Student: Which surface of the target does this minibinder cover? The target is a carrier domain-containing protein from Mycobacterium.

Target sequence: MVASATMIGAGLSNIDSGELDERQLADWLIGKVGLYLNMSPGSVDVDLPLPECGIDSAMSLSLCADLQREHGIEADATIVWDYPTIRAMAAHLISGEF

Starting binder, 71 residues: SPRERDRARKTQLVMDILKDAPELARRARAAIDGEEPFDEAALEALVKQLPEQRQEVVREALPVAKEVVAS

This is the structural model for those sequences.
Amino acid sequence: MVASATMIGAGLSNIDSGELDERQLADWLIGKVGLYLNMSPGSVDVDLPLPECGIDSAMSLSLCADLQREHGIEADATIVWDYPTIRAMAAHLISGEF
Amino acid sequence: SPRERDRARKTQLVMDILKDAPELARRARAAIDGEEPFDEAALEALVKQLPEQRQEVVREALPVAKEVVAS
């Protein structure tokens, strides 16, 4: 039913390469967006559309490259517009096959 | 339509990234508009003329442009 659950044990393990749950991915996205925008992670609003936060085209491509490089996730270049909040993006990436 | 919107967004993304590289931008637009072929070797040669820090993101934009041309 749900994708194979390999997140057994004392809650979710720290991120192994290529294995994430939705919360871990959202936290990773918060960190990346903060880095791109020079903001503390605590200032990143997971429900504000990323283009309205200041994420531009170069940052959007960098995010796609980082998703592939760090997690093996192959995201469409338009993902920031299709799933424009961190919450929506994390939910999409975890629920979809990649 | 969702397909036309997606194509327009990818085109906008490419052109925004290339705005500071006028000849790359011109060639990418012309290829997207069907006026010239998508000449990867010529485009890569132009990428190499950019500052090194720019080359990575511009090189990431070229596959998106190629996808738009093929769509």
């Amino acid at each position: 039913m749900v994708a194979s659950a390999t997140m057994i044990g004392a809650g979710l393990s720290n991120i192994d390469s290529g294995e994430l749950d939705e919360r871990q991915l959202a936290d990773w996205l918060i960190g990346k967006v903060g880095l791109y925008l020079n903001m503390s992670p605590g200032s990143v609003d997971v429900d504000l559309p990323l283009p309205e936060c200041g994420i531009d085209s170069a940052m959007s491509l960098s995010l796609c490259a980082d998703l592939q490089r760090e997690h093996g996730i192959e995201a469409d270049a338009t993902i920031v517009w299709d799933y424009p909040t961190i919450r929506a993006m994390a939910a999409h990436l975890i629920s979809g096959e990649f | 339509s969702p397909r036309e919107r997606d194509r327009a967004r990818k085109t906008q993304l490419v052109m925004d990234i290339l705005k500071d590289a006028p000849e790359l931008a011109r060639r990418a637009r012309a290829a997207i508009d069907g006026e010239e072929p998508f000449d990867e070797a010529a485009l890569e040669a132009l990428v190499k003329q950019l500052p090194e820090q720019r080359q990575e993101v511009v090189r990431e934009a070229l596959p998106v442009a190629k996808e738009v041309v093929a769509s």

Tutor: It covers a patch formed by the target's helical residues Ser57, Ala58, Leu61, Ser62, Ala65, Trp81 and Asp82, and its loop residues Asp76, Ala77 and Thr78. The binder faces it with helices 1 and 4. Every structure and binding outcome here is a computer prediction, not a measurement.

Student: Binder Lys10, on helix 1, forms a salt bridge with target Asp76 and rests against Thr78. Tyrosine in place of Lys10: good idea or bad idea for binding?

Tutor: Bad idea; predicted binding drops sharply. No reliable bound arrangement emerges, so the new contacts are unknown. Losing the positive charge beside Asp76 is a likely cause.

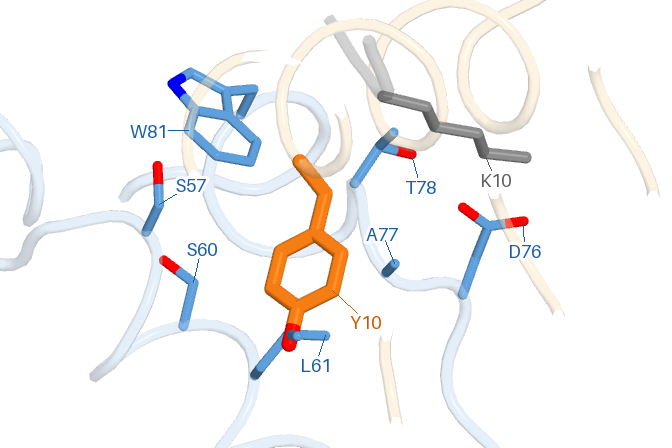
Tyrosine in place of Lys10, laid onto the parent's pose, with the old side chain gray, the new one orange, and target residues including Asp76 and Thr78 blue. Throughout, dashed lines are the polar contacts of just the one model drawn; only those that persist from model to model count as bonds in the text.

Student: Binder Asp6, also on helix 1, sits near the like charges of target Asp76 and Asp82. Does lysine in place of Asp6 compromise recognition?

Tutor: No, predicted recognition improves greatly. Lys6 forms salt bridges with both aspartates and a hydrogen bond to target Thr78, though binder Arg9 loses its bridge to Asp82. Turning repulsion into attraction probably explains the gain. This candidate becomes the parent sequence, the one to build on and compare against.

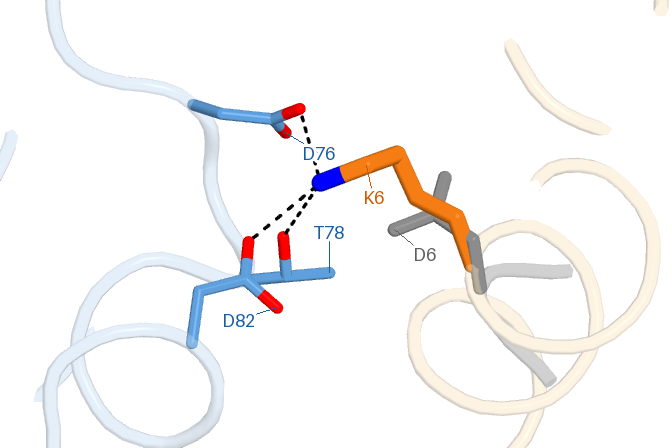
Lysine in place of Asp6, with target Asp76, Thr78 and Asp82.

Student: Binder Arg9 now lies against target Thr78 and Trp81. Does the candidate with tryptophan in place of Arg9 hold on more tightly?

Tutor: Seemingly not; its modelled grip loosens greatly, and its placement becomes uncertain. The broad, rigid ring may not fit where the flexible arginine does.

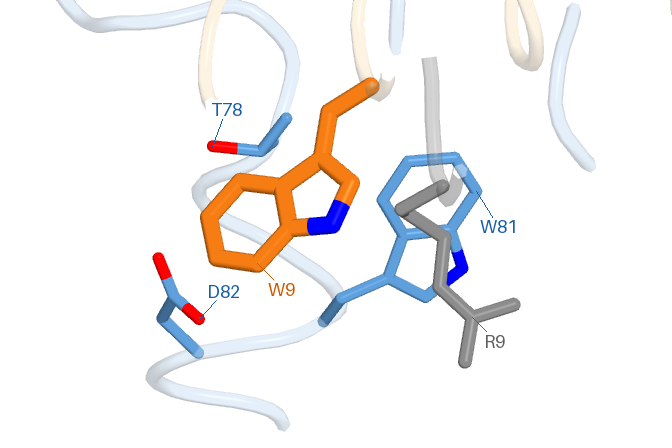
Tryptophan in place of Arg9, with target Thr78, Trp81 and Asp82.

Student: Farther along helix 1, Ile17 touches target Ser57, Ala58 and Leu61. Does phenylalanine in place of Ile17 improve binding, or is it a liability?

Tutor: It's a large predicted liability, with no dependable pose to inspect. Plausibly, the space that suits isoleucine is too tight for an aromatic ring.

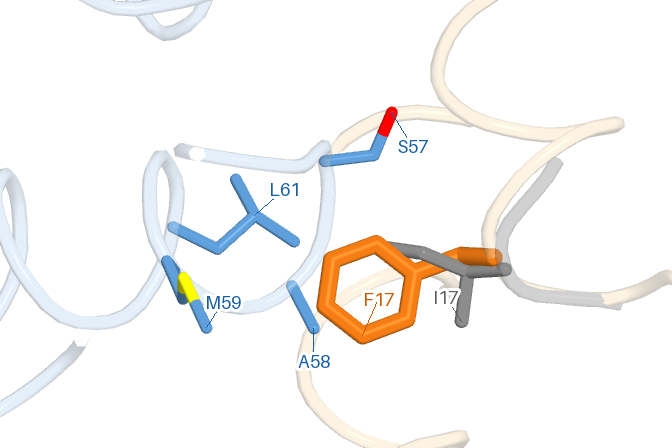
Phenylalanine in place of Ile17, laid onto the parent's pose, with target Ser57, Ala58, Met59 and Leu61.

Student: Binder Lys10 still meets target Asp76 and Thr78. Does asparagine in place of Lys10 weaken or strengthen binding?

Tutor: It weakens predicted binding severely, and the binder has no clear placement. Asparagine is polar but short and neutral, which suggests polarity alone cannot replace the salt bridge.

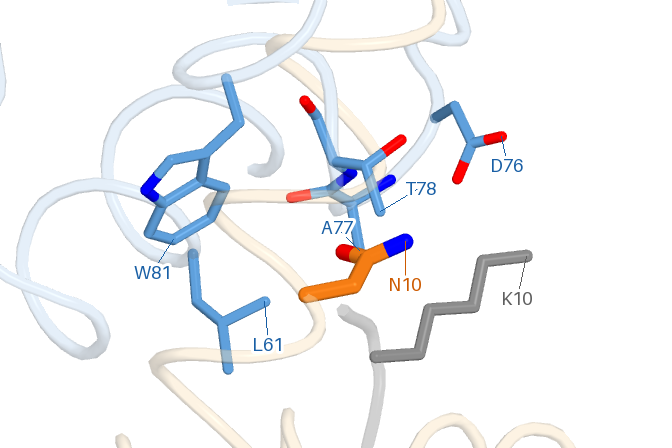
Asparagine in place of Lys10, laid onto the parent's pose, with target residues including Asp76, Ala77 and Thr78.

Student: And histidine in place of Lys10, at that same contact with Asp76 and Thr78: good idea or bad idea?

Tutor: Bad idea; computed binding falls steeply. His10 hydrogen-bonds to target Asp76 and still touches Thr78, but the salt bridge is gone. Binder Lys6 also loses its links to Thr78 and Asp82, and binder Val64 leaves target Ala77. Mostly uncharged, histidine seems a poor stand-in for lysine.

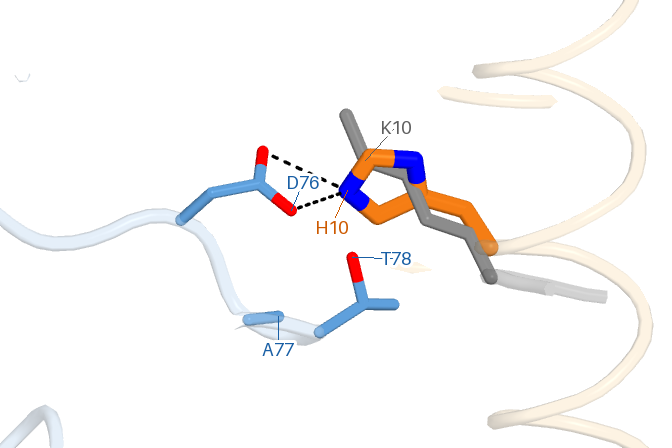
Histidine in place of Lys10, with target Asp76, Ala77 and Thr78.

Student: The next candidate has tryptophan in place of Lys10 and histidine in place of Asp16. The lysine pairs with target Asp76, while Asp16, on the same helix, touches and hydrogen-bonds to target Ser57. Do they compromise recognition?

Tutor: Yes, predicted recognition is badly compromised, leaving no trustworthy pose. Losing Lys10 could be enough, judging by its other replacements, but the effect of His16 cannot be separated out.

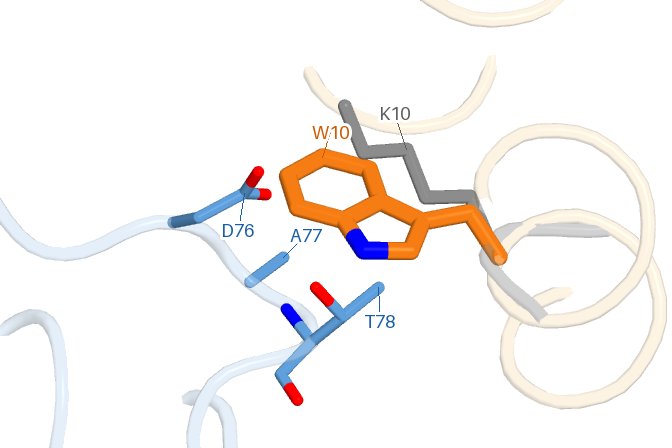
Tryptophan in place of Lys10, laid onto the parent's pose, with target Asp76, Ala77 and Thr78.

Student: On binder helix 4, Glu60 only grazes target Leu61 and Ser62. Does the candidate with leucine in place of Glu60 hold on more tightly?

Tutor: Seemingly yes, and by a wide predicted margin. Leu60 settles against target Leu61 and Ala65, and binder Val64 now reaches Leu61 too. This nonpolar patch probably suits a hydrocarbon side chain better than a charged one. The candidate becomes the parent sequence, carrying Lys6 and Leu60.

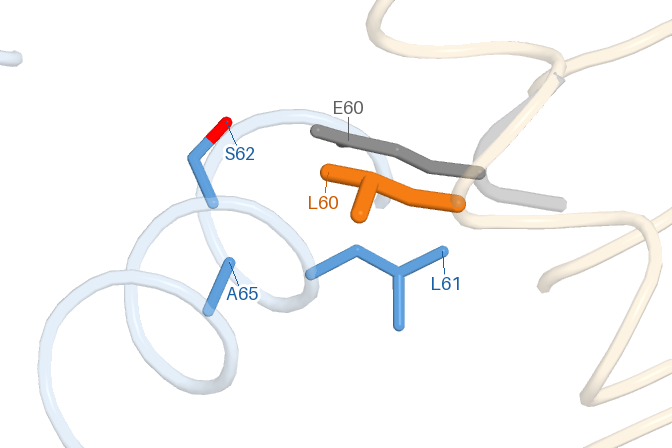
Leucine in place of Glu60, with target Leu61, Ser62 and Ala65.

Student: That Val64, a turn along helix 4, contacts target Leu61 and Ala77. Does isoleucine in place of Val64 improve binding, or is it a liability?

Tutor: It's a liability in the predictions. Ile64 touches the same residues, and binder Glu67 is no longer near the like charge of target Asp76, so the contacts don't explain the decline.

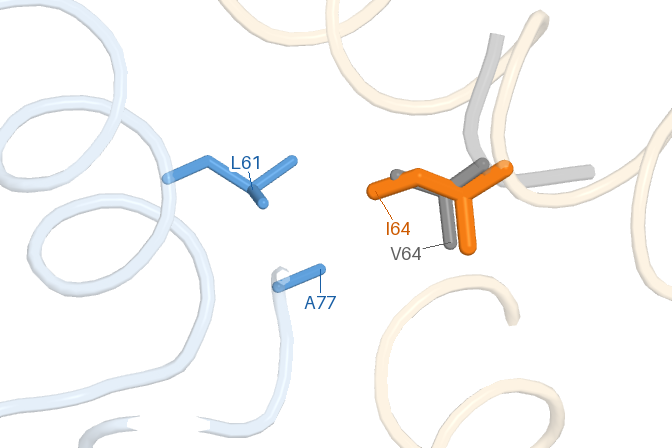
Isoleucine in place of Val64, with target Leu61 and Ala77.

Student: Binder Arg9 rests on target Thr78 and Trp81, and binder Leu60 on target Leu61 and Ala65. Does leucine in place of Arg9, together with phenylalanine in place of Leu60, weaken or strengthen binding?

Tutor: The pair greatly weakens modelled binding. Leu9 keeps only Thr78, while Phe60 keeps Leu61 and trades Ala65 for Ser62. Binder Lys6 and Leu13 gain packing against target Asp76 and Ser57, respectively. This candidate alone cannot show which substitution does the harm.

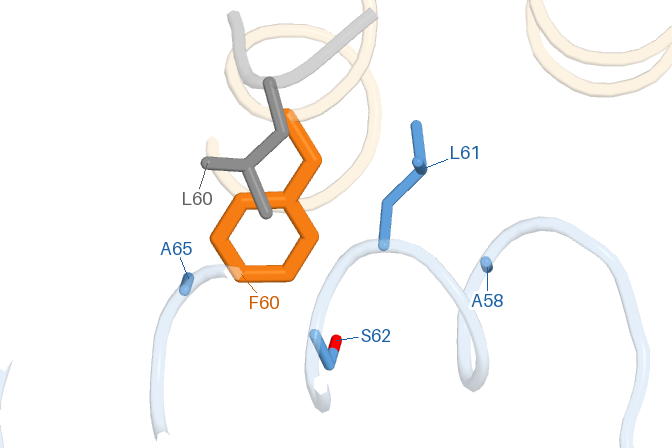
Phenylalanine in place of Leu60, with target Ala58, Leu61, Ser62 and Ala65.

Student: Binder Ala61, on helix 4, hardly reaches the target's Leu61. Methionine in place of Ala61: good idea or bad idea?

Tutor: Neither, really. Predicted binding holds about steady. Methionine also just brushes target Leu61, and binder Val64 loses its contact there. The extra length apparently adds nothing useful, so the parent sequence keeps alanine.

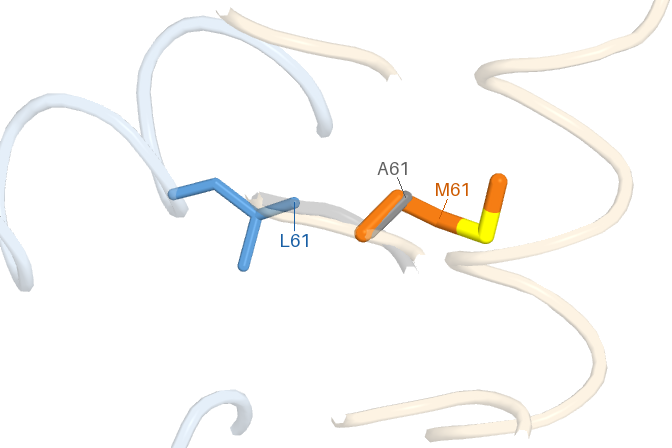
Methionine in place of binder Ala61, with target Leu61.

Student: Back on helix 1, Leu13 nestles against target Leu61 and Trp81. Does arginine in place of Leu13 compromise recognition?

Tutor: Yes, computed recognition suffers heavily, and no convincing complex emerges. A long, charged side chain is probably costly to bury against those hydrophobic residues.

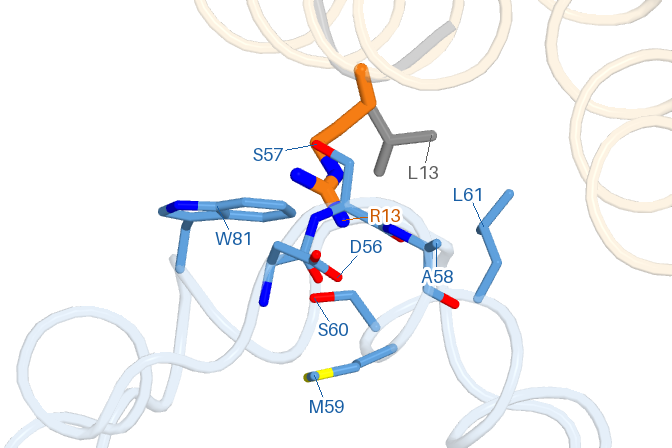
Arginine in place of Leu13, laid onto the parent's pose, with target residues including Ser57, Leu61 and Trp81.

Student: Binder Leu60 covers target Leu61 and Ala65. Does the candidate with glutamine in place of Leu60 hold on more tightly?

Tutor: Seemingly not; its predicted grip loosens. Gln60 retains Leu61 but not Ala65, and binder Val64 slips off Leu61. That fits a preference for a nonpolar side chain here.

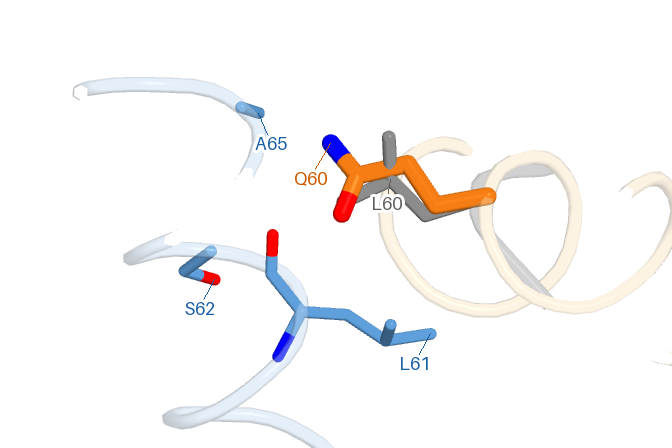
Glutamine in place of Leu60, with target Leu61, Ser62 and Ala65.

Student: Take leucine in place of Arg9 alone, where arginine touches target Thr78 and Trp81. Does it improve binding, or is it a liability?

Tutor: Neither; it's about neutral in the predictions, and Arg9 stays. Leu9 touches Thr78 but not Trp81, so arginine's charge and its Trp81 contact seem dispensable. This points to Phe60, alone or in combination, as the trouble in the earlier pair.

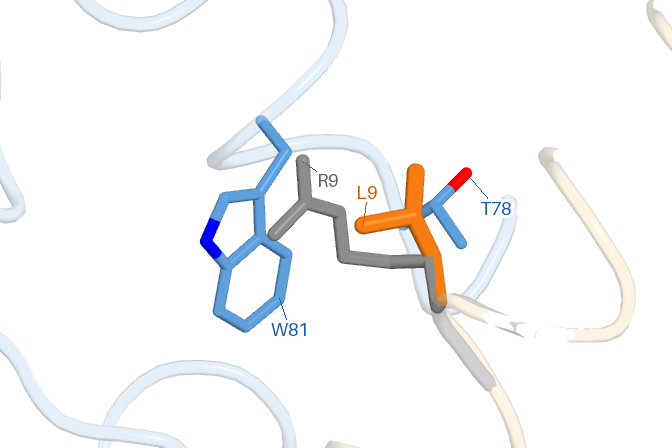
Leucine in place of Arg9, with target Thr78 and Trp81.

Student: Binder Leu13 contacts target Leu61 and Trp81, while its neighbor Val14 has no lasting target contact. Does isoleucine in place of both Leu13 and Val14 weaken or strengthen binding?

Tutor: It strengthens predicted binding. Ile13 keeps those partners and adds target Ser57 and Thr78, while binder Asp16 stops packing against Ser57 but keeps its hydrogen bond. Ile14 still makes no steady contact. A better fit at position 13 is plausible, though neither substitution is tested alone. Both enter the parent sequence.

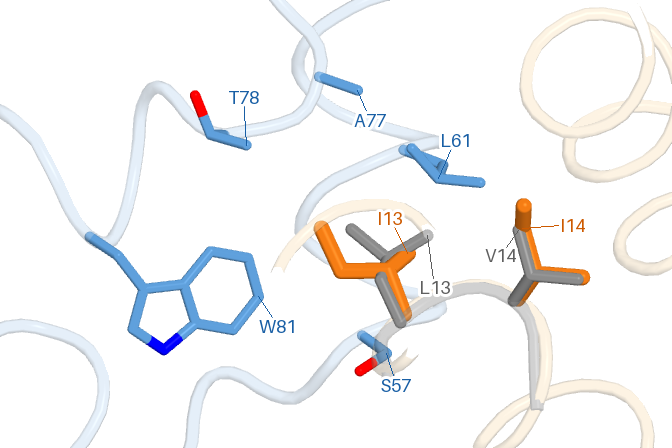
Isoleucine in place of Leu13 and Val14, with target Ser57, Leu61, Ala77, Thr78 and Trp81.

Student: In this parent sequence, Leu60 leans on target Leu61 alone. Phenylalanine in place of Leu60: good idea or bad idea?

Tutor: Bad idea; expected binding drops. Phe60 touches target Leu61, Ser62 and Ala65, and binder Asp16 regains its packing on Ser57. The wider contact doesn't account for the loss; perhaps the flat ring fits less comfortably than leucine.

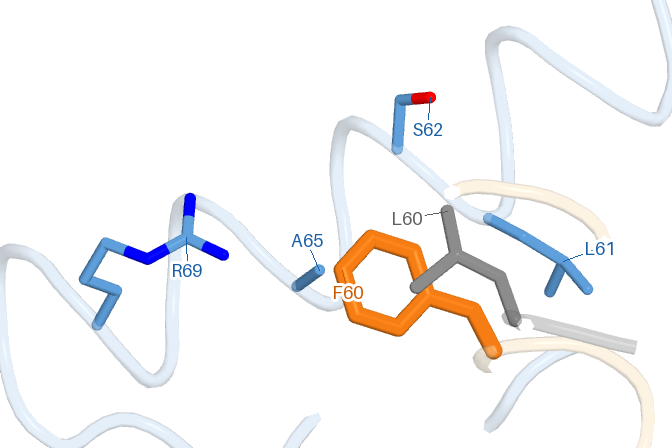
Phenylalanine in place of Leu60, with target Leu61, Ser62, Ala65 and Arg69.

Student: Which candidate ranks best overall?

Tutor: The one carrying Lys6, Ile13, Ile14 and Leu60. It is predicted to bind far better than the start, with a confidently modelled interface.

Its sequence: SPRERKRARKTQIIMDILKDAPELARRARAAIDGEEPFDEAALEALVKQLPEQRQEVVRLALPVAKEVVAS

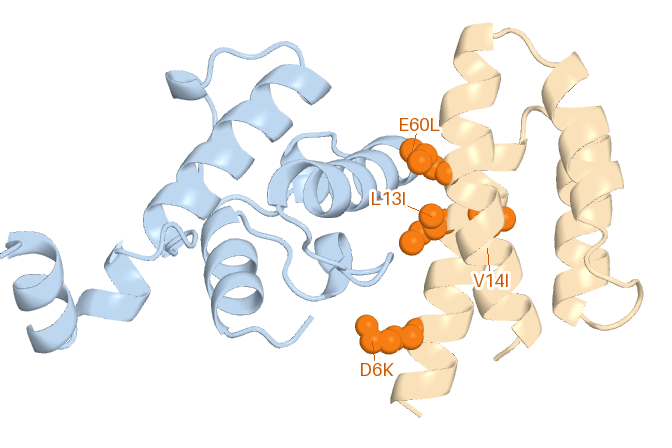
The whole final complex, with the target pale blue, the binder pale orange, and side chains that differ from the start as orange spheres.

Student: So what does this target want from a binder?

Tutor: The predictions favor positive charge facing its aspartates: Lys6 bridging target Asp76 and Asp82, and Lys10 pairing with Asp76. Alongside, they favor branched aliphatic side chains around target Leu61, namely Ile13 (accompanied by Ile14), Ile17, Leu60 and Val64. Binder Asp16 hydrogen-bonds to target Ser57 and binder Val57 rests on target Ala58, though neither contribution is isolated. Binder position 9 tolerates leucine and position 61 methionine, without gain.

The predictions argue against an acid at binder position 6, giving up the lysine at 10, arginine at 13, glutamate or glutamine at 60, and aromatic rings at 9, 17 or 60. Even isoleucine at 64 is disfavored, so this surface appears to reward matched charge and shape over added bulk.